How does a small protein grip a surface where greasy side chains sit among charged and polar ones? Our target, from a Bacteroidales hybrid sensor histidine kinase/response regulator, poses that problem. Its site, built largely from loops, mixes leucines and aromatic rings with arginines, asparagines and an aspartate, so a partner must cover the first group without stranding the second. Nothing here is measured: every structure and every effect is a prediction.

Here is the target: MKYGLSIALALLWFAFSTSYAQTHLTDWKNLNSKSTITCITHNTDYLYASTMGGGIVQINKRTGEQHCIDHAQDGLPDNYVLSVTLHNNELWTTNRFYGISQRANNRWFSHTSANTGFRTNQWFHSIAFDGNTTWVGGLLALYEMRDGKVVNTYDVNPLSNHCIVTAIAFDQTNNYGSRSMTTDENTPFAR

And here is our starting minibinder, 64 residues long: MFEEYYRLPDFTLKDLEAFLDEIVERGATADEAREGFARLIERFPQHARGLRFVFREIAPSLPP

Computed backbone of the complex, before any changes:
Amino acid sequence: MKYGLSIALALLWFAFSTSYAQTHLTDWKNLNSKSTITCITHNTDYLYASTMGGGIVQINKRTGEQHCIDHAQDGLPDNYVLSVTLHNNELWTTNRFYGISQRANNRWFSHTSANTGFRTNQWFHSIAFDGNTTWVGGLLALYEMRDGKVVNTYDVNPLSNHCIVTAIAFDQTNNYGSRSMTTDENTPFAR
Amino acid sequence: MFEEYYRLPDFTLKDLEAFLDEIVERGATADEAREGFARLIERFPQHARGLRFVFREIAPSLPP
Repeated sequence: MKYGLSIALALLWFAFSTSYAQTHLTDWKNLNSKSTITCITHNTDYLYASTMGGGIVQINKRTGEQHCIDHAQDGLPDNYVLSVTLHNNELWTTNRFYGISQRANNRWFSHTSANTGFRTNQWFHSIAFDGNTTWVGGLLALYEMRDGKVVNTYDVNPLSNHCIVTAIAFDQTNNYGSRSMTTDENTPFAR
Repeated sequence: MFEEYYRLPDFTLKDLEAFLDEIVERGATADEAREGFARLIERFPQHARGLRFVFREIAPSLPP
């Protein structure tokens, strides 16, 4: 069915007539022109693109249909989404300075300083999963989480000339290896 | 924006945390934050690279 095009192009071409495809492409361009895409992830059925102010764009790989997951329609806690990932087919997002959010059972739950033990007002840029441990990257700290709680916090001091953390990834063989999400690993996989 | 930070004898990670907390609590705009970071860089030029990086990361999340 697919012509070896990118998943986005293949979905657009395969799903629709020329007229419908043109309308769908126009909607995609309008979303892109208004909101910067920050991160992309996917599973078997869907692509997910996080944006700065437009929430998350979900694209059905098979039909090309788009759904905007946002605060007003879906209860996404913050439409400014710096990163999105999938873990056990559940969406996880980083918020600007509130924490991180998880969608499970079609409900959003926010992990914050109050309930999870993050420091207040940290800009969170990444989430990575490694067995029973969830690693959360903030601007000034790296957080080790287990069972929905921070169990260790490691200072990341951007005032040192050396250590600027912008992303967290693990070298694991999973779907697409998370490799597209990695920009810098100054705080490596120490557990 | 906050004169107390520019008078510190040194600028530590804890001071940076406090500065970021105040930016959020005051609802500082991107331009107000830019000015605050510029003054920090002027006062603590040894931290200029890190302070520029931090501002770059937070600025898109701040009100216009």

The binder meets the site mainly through helices 2 and 4. We compare each variant with the parent sequence, the best design so far, and only an improvement replaces that parent.

## Variant 1: position 11

We begin by changing the binder's Phe11 to Gln, removing a loop ring that rests on target Leu159. Against the target, this variant is predicted to perform worse than the parent sequence. Gln11 finds no lasting contact, the binder shifts, and its Leu13 leaves target Leu140. A polar amide is probably poor cover for a leucine.

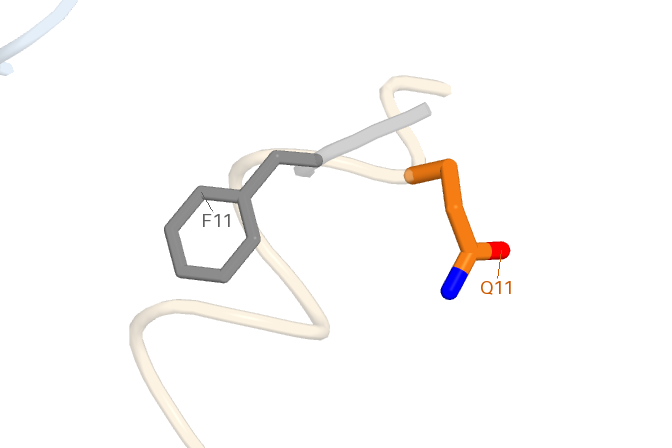
Phe11 to Gln, with the old binder laid onto the new pose; close-ups show old side chains gray, new ones orange and target residues blue, though none is near enough here. The close-ups each come from a single predicted structure, whose polar contacts are dashed; the text goes by what most predictions agree on, which may be fewer bonds.

## Variant 2: position 54

Next comes Val54 to Thr, where the valine sits in helix 4 against target Pro158. With it, the binder likely ranks alongside the parent, which we keep. Threonine only grazes target Leu139 and Pro158, but its similar shape may explain the tolerance.

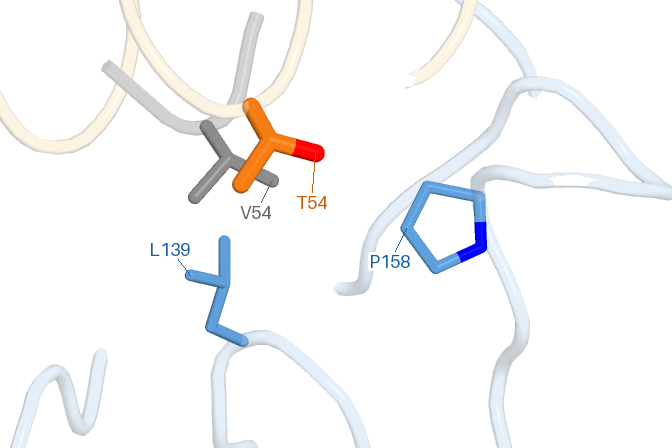
Val54 to Thr, beside target Leu139 and Pro158.

## Variant 3: positions 13, 17 and 50

Now we change Leu13 to Ile, Glu17 to Met and Gly50 to Ile. Leu13 touches target Leu140, Asp155 and Asn157, Glu17 forms a salt bridge with target Arg119, and Gly50 brushes target Pro158. Should the binder carry these, its predicted affinity falls sharply. No reliable binding mode emerges, so we cannot separate lost charge from altered shape.

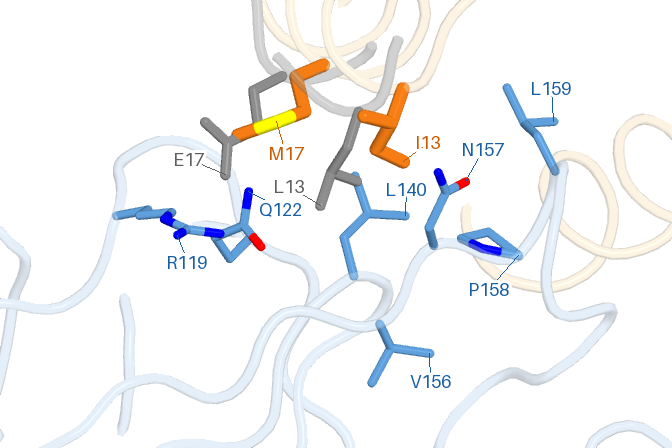
Leu13 to Ile and Glu17 to Met, near target Arg119, Leu140 and Asn157.

## Variant 4: positions 17, 21 and 49

Here we take Glu17 to Arg, Asp21 to Glu and Arg49 to Lys. Glu17 pairs with target Arg119, Asp21 hydrogen-bonds to target Asn121, and Arg49 has no regular partner. In the prediction, the combination seems to hurt badly. The binder's placement becomes uncertain; one possible cause is a positive charge facing Arg119.

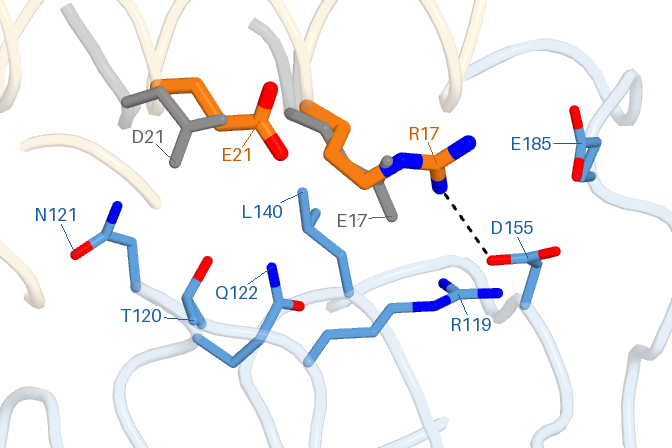
Glu17 to Arg and Asp21 to Glu, near target Arg119, Thr120 and Asn121.

## Variant 5: positions 13, 20 and 50

This variant combines Leu13 to Lys, Leu20 to Lys and Gly50 to Asn. Both helix 2 leucines touch target Leu140, Leu20 also meets target Trp123, and Gly50 skims target Pro158. It is predicted to perform far worse than the parent. The model cannot place it convincingly, perhaps because burying charges against nonpolar side chains is costly.

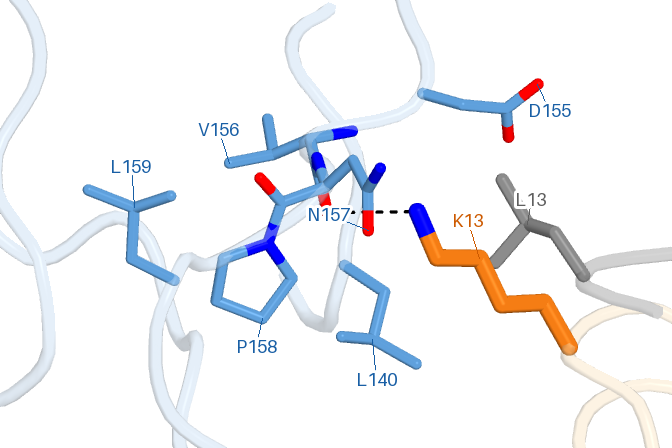
Leu13 to Lys, near target Leu140, Asp155 and Asn157.

## Variant 6: positions 11, 51 and 53

Consider Phe11 to Lys, Leu51 to Arg and Phe53 to Leu. Phe11 and Leu51 flank target Leu159, while Phe53 lies on target Ile164. With these mutations, the binder likely ranks far below the parent. We get no dependable complex. Surrounding Leu159 with charges is a plausible cause, though nothing isolates it.

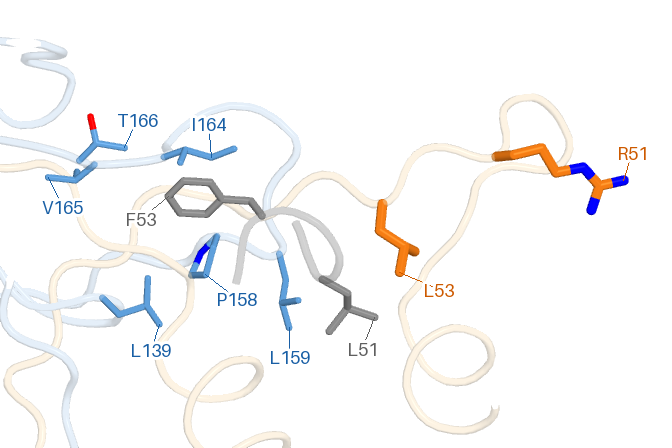
Phe53 to Leu and Leu51 to Arg, laid onto the earlier pose near target Leu159 and Ile164.

## Variant 7: positions 16, 17 and 21

Along helix 2, we change Leu16 to Trp, Glu17 to Ile and Asp21 to His. Leu16 spans target Leu140 and Leu159, and the acids engage target Arg119 and Asn121, respectively. Should the binder carry all three, its expected affinity drops steeply. No trustworthy pose remains; crowding by tryptophan and lost polar pairings could both contribute.

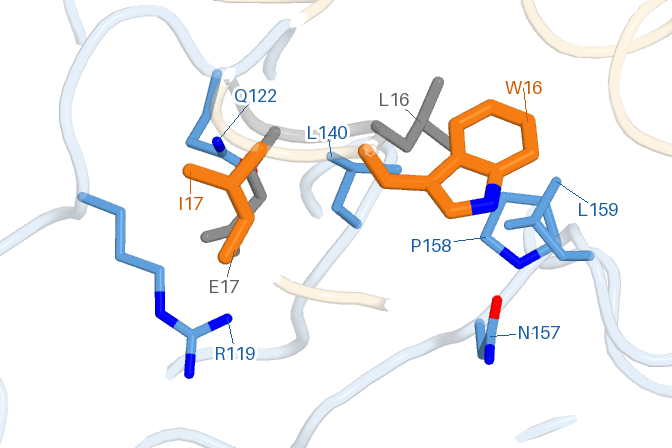
Glu17 to Ile and Leu16 to Trp, laid onto the earlier pose near target Arg119, Leu140 and Leu159.

## Variant 8: position 20

Take Leu20 to Trp alone, replacing a side chain that touches target Trp123 and Leu140. The change seems to hurt predicted binding. The new ring reaches Trp123 but not Leu140, and binder Val24 loses its own hold on Trp123. The ring may be too bulky for this space.

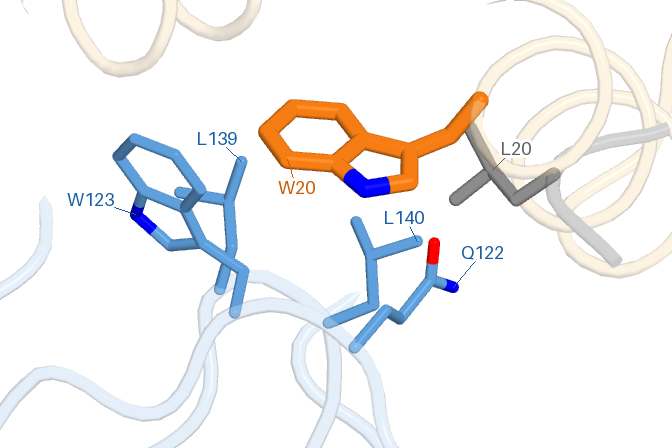
Leu20 to Trp, beside target Trp123, Leu139 and Leu140.

## Variant 9: positions 17, 24 and 47

We now try Glu17 to Phe, Val24 to Arg and His47 to Phe. Glu17 faces target Arg119, Val24 nestles against target Phe97, Asn121 and Trp123, and the loop residue His47 touches target Leu159. This variant is predicted to perform much worse than the parent. Its docking is unresolved, and a long, charged arginine may fit poorly in valine's aromatic niche.

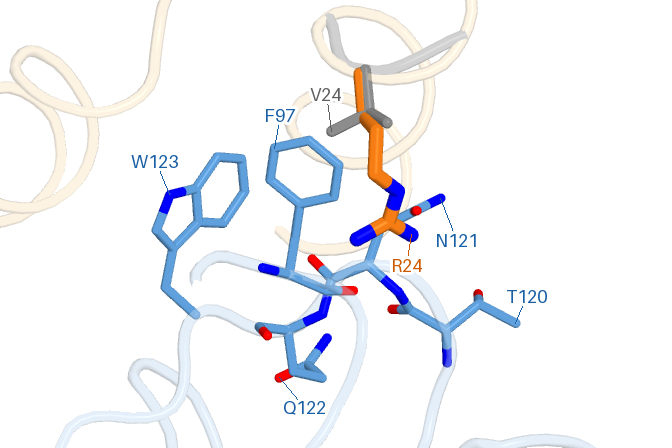
Val24 to Arg, laid onto the earlier pose near target Phe97, Asn121 and Trp123.

## Variant 10: position 61

At the end of helix 4, we change Ser61 to Gln. The serine leans on target Arg96 and makes a backbone hydrogen bond to it. With Gln61, the binder likely ranks above the parent, so this becomes our new parent sequence. The backbone bond survives, and the longer side chain reaches target Leu82 and Trp123. That added packing probably outweighs the contacts with target Asn121 lost as the binder shifts.

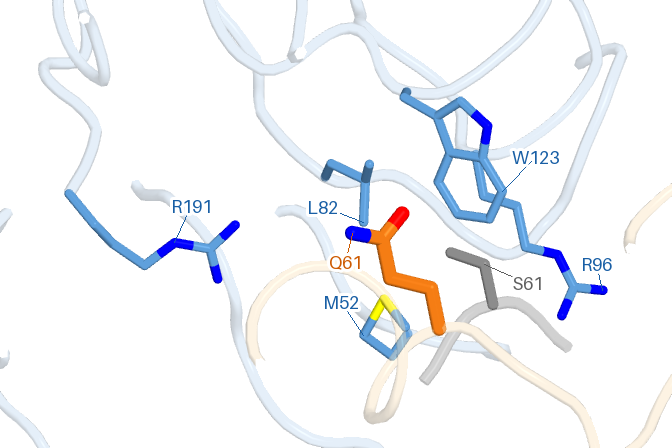
Ser61 to Gln, among target Met52, Leu82, Arg96 and Trp123.

## Variant 11: positions 24, 49 and 50

Next are Val24 to Asn, Arg49 to Thr and Gly50 to Met. Val24 now touches target Phe97, Gln122 and Trp123, while the other two make little or no contact. Should the binder carry this set, its computed affinity falls a long way. No credible arrangement appears, possibly because a polar group again replaces valine beside the aromatic rings.

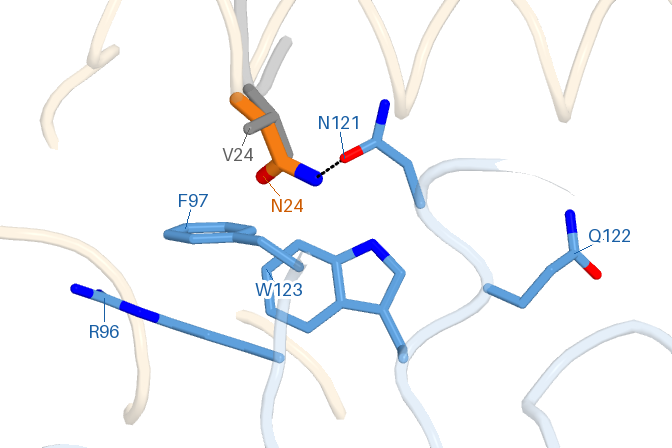
Val24 to Asn, near target Phe97, Gln122 and Trp123.

## Variant 12: positions 20, 24 and 51

Here we combine Leu20 to Phe, Val24 to Ala and Leu51 to Ile. Leu20 and Val24 share target Trp123, and Leu51 covers target Leu159. The changes seem to hurt predicted binding severely. The model settles on no clear pose. All three residues remain nonpolar, which suggests that shape matters too.

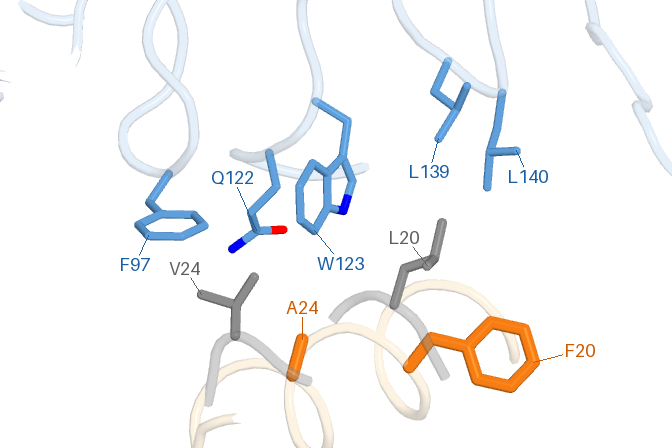
Leu20 to Phe and Val24 to Ala, laid onto the earlier pose near target Phe97, Trp123 and Leu140.

## Variant 13: positions 20, 21 and 56

Now come Leu20 to Lys, Asp21 to Glu and Arg56 to His. Leu20 lies against target Trp123 and Leu140, Asp21 currently hydrogen-bonds to target Thr120, and Arg56 has no steady partner. The variant is predicted to perform far worse than the parent. In a shifted pose, Lys20 bonds to the backbone of target Asn121 but lies among Trp123, Leu139 and Leu140, while Glu21 hardly reaches the target. One hydrogen bond may not repay burying a charge.

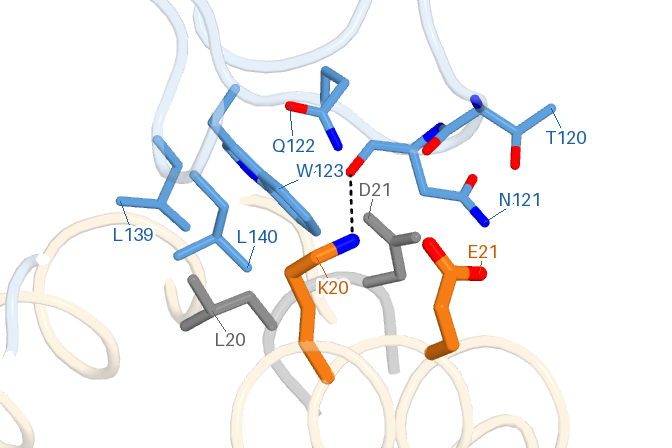
Leu20 to Lys and Asp21 to Glu, near target Thr120, Asn121, Trp123 and Leu140.

## Variant 14: positions 20, 53 and 57

We change Leu20 to Gly, Phe53 to Arg and Glu57 to Phe. The old residues touch target Trp123 and Leu140, Ile164, and Leu139, respectively. With these, the binder likely ranks above the parent, and all three carry forward.

Phe57 spreads across target His125, Leu139, Ile164 and Thr166, Arg53 hydrogen-bonds to the backbone of target His162, and Gly20 scarcely meets Trp123. A ring plausibly suits this largely nonpolar patch better than a carboxylate, but we cannot apportion the credit.

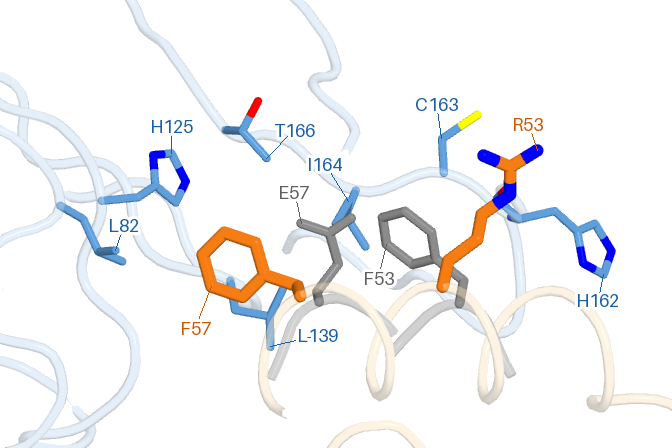
Glu57 to Phe and Phe53 to Arg, among target His125, Leu139, His162 and Ile164.

## Variant 15: position 20

We follow with Gly20 to Pro, where the glycine only grazes target Trp123. Should the binder carry proline, its predicted affinity falls sharply. Pro20 does press on Trp123, but binder Leu13 loses target Leu140 and Asp155. Proline lacks the backbone NH that a helix needs, so it probably distorts helix 2.

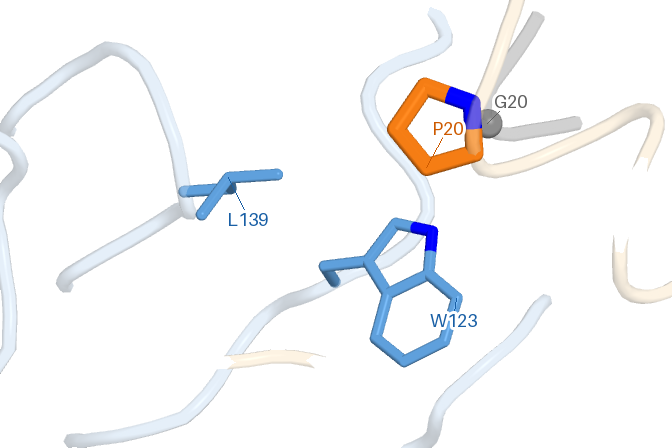
Gly20 to Pro, with the old binder laid onto the new pose, beside target Trp123 and Leu139.

## Variant 16: positions 17, 51 and 62

This set is Glu17 to Ala, Leu51 to Ile and Leu62 to Glu. Glu17 pairs with target Arg119 and touches Thr120 and Leu140, Leu51 meets target Leu159, and the loop residue Leu62 rests on target Phe97. The changes seem to hurt greatly in the prediction. With three contact points altered and no reliable complex to inspect, the cause stays open.

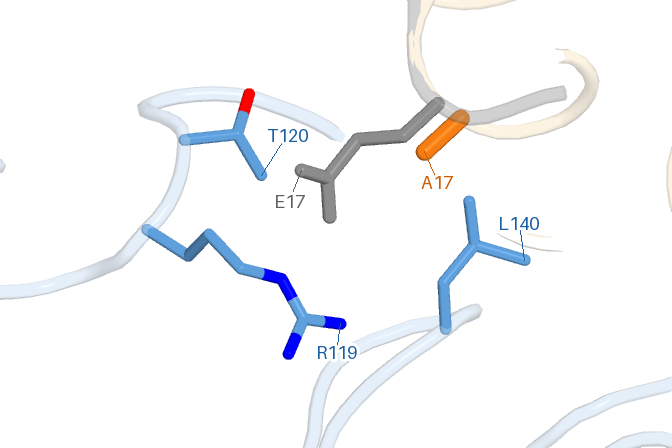
Glu17 to Ala, laid onto the earlier pose near target Arg119, Thr120 and Leu140.

## Variant 17: positions 13, 51 and 57

Consider Leu13 to Phe, Leu51 to Ile and Phe57 to Leu. Leu13 touches target Leu140, Asp155 and Asn157, Leu51 covers target Leu159, and Phe57 occupies the patch around target Leu139. The variant is predicted to perform far worse than the parent. Phe13 keeps the same neighbors, but Ile51 nearly loses Leu159 and Leu57 no longer reaches target Thr166. Thinner packing along helix 4 may be responsible.

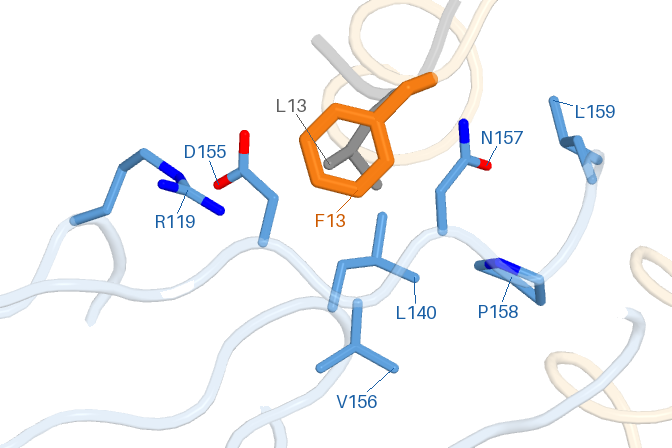
Leu13 to Phe, near target Leu140, Asp155 and Asn157.

## Variant 18: positions 13, 21 and 58

Here we take Leu13 to Tyr, Asp21 to Ser and Ile58 to Val. Leu13 sits by target Leu140, Asp155 and Asn157, Asp21 bonds to target Thr120, and Ile58 touches target Trp123. With these, the binder likely ranks above the parent, and we keep all three.

Tyr13 retains the packing and adds hydrogen bonds to target Arg119, Asp155 and the Leu140 backbone. Ser21 bonds to target Asn121, Val58 stays on Trp123, and the Glu17 salt bridge disappears. Tyrosine's hydroxyl, which phenylalanine lacks, is an appealing explanation, though neither residue is tested alone.

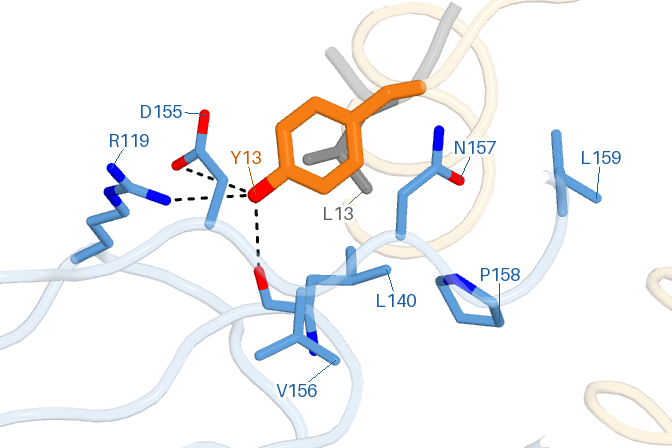
Leu13 to Tyr, among target Arg119, Leu140, Asp155 and Asn157.

## What this target wants

Our best design combines the mutations of variants 10, 14 and 18, and is predicted to bind far better than the start, with a confidently modelled interface.

Its sequence is: MFEEYYRLPDFTYKDLEAFGSEIVERGATADEAREGFARLIERFPQHARGLRRVFRFVAPQLPP

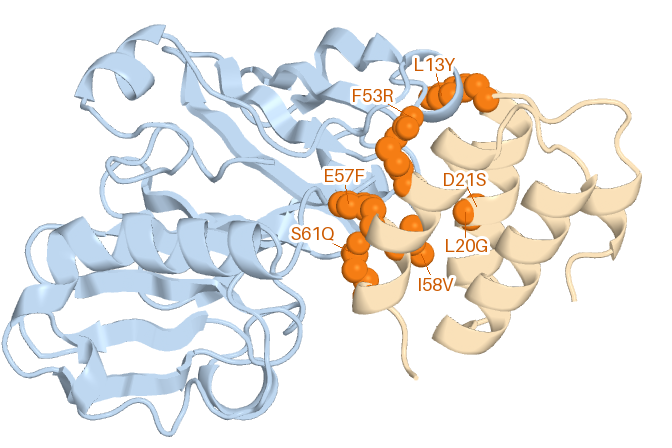
The final complex, with the target pale blue, the binder pale orange and side chains that differ from the start as orange spheres.

The predictions favor nonpolar cover for the target's Leu159, Leu140 and Trp123. Binder Phe11, Leu16 and Leu51 surround Leu159, Leu16 also reaches Leu140, and Val24 and Val58 lie against Trp123. On helix 4, they favor an aromatic ring at 57 over target Leu139, an arginine at 53 reaching the His162 backbone, and a glutamine at 61 that packs while keeping the backbone bond to Arg96. On helix 2, they favor a ring with a hydroxyl at 13 and a small hydrogen-bonding residue at 21. Of these gains, only Gln61 is tested by itself.

The predictions argue against glutamine at 11 and tryptophan or proline at 20, where glycine is accommodated. More tentatively, since the mutations come in groups, they disfavor lysine at 20, polar residues at 24 and isoleucine at 51. Glu17 seems worth keeping even without its salt bridge: it still touches target Leu140, and every variant replacing it fares much worse in the predictions.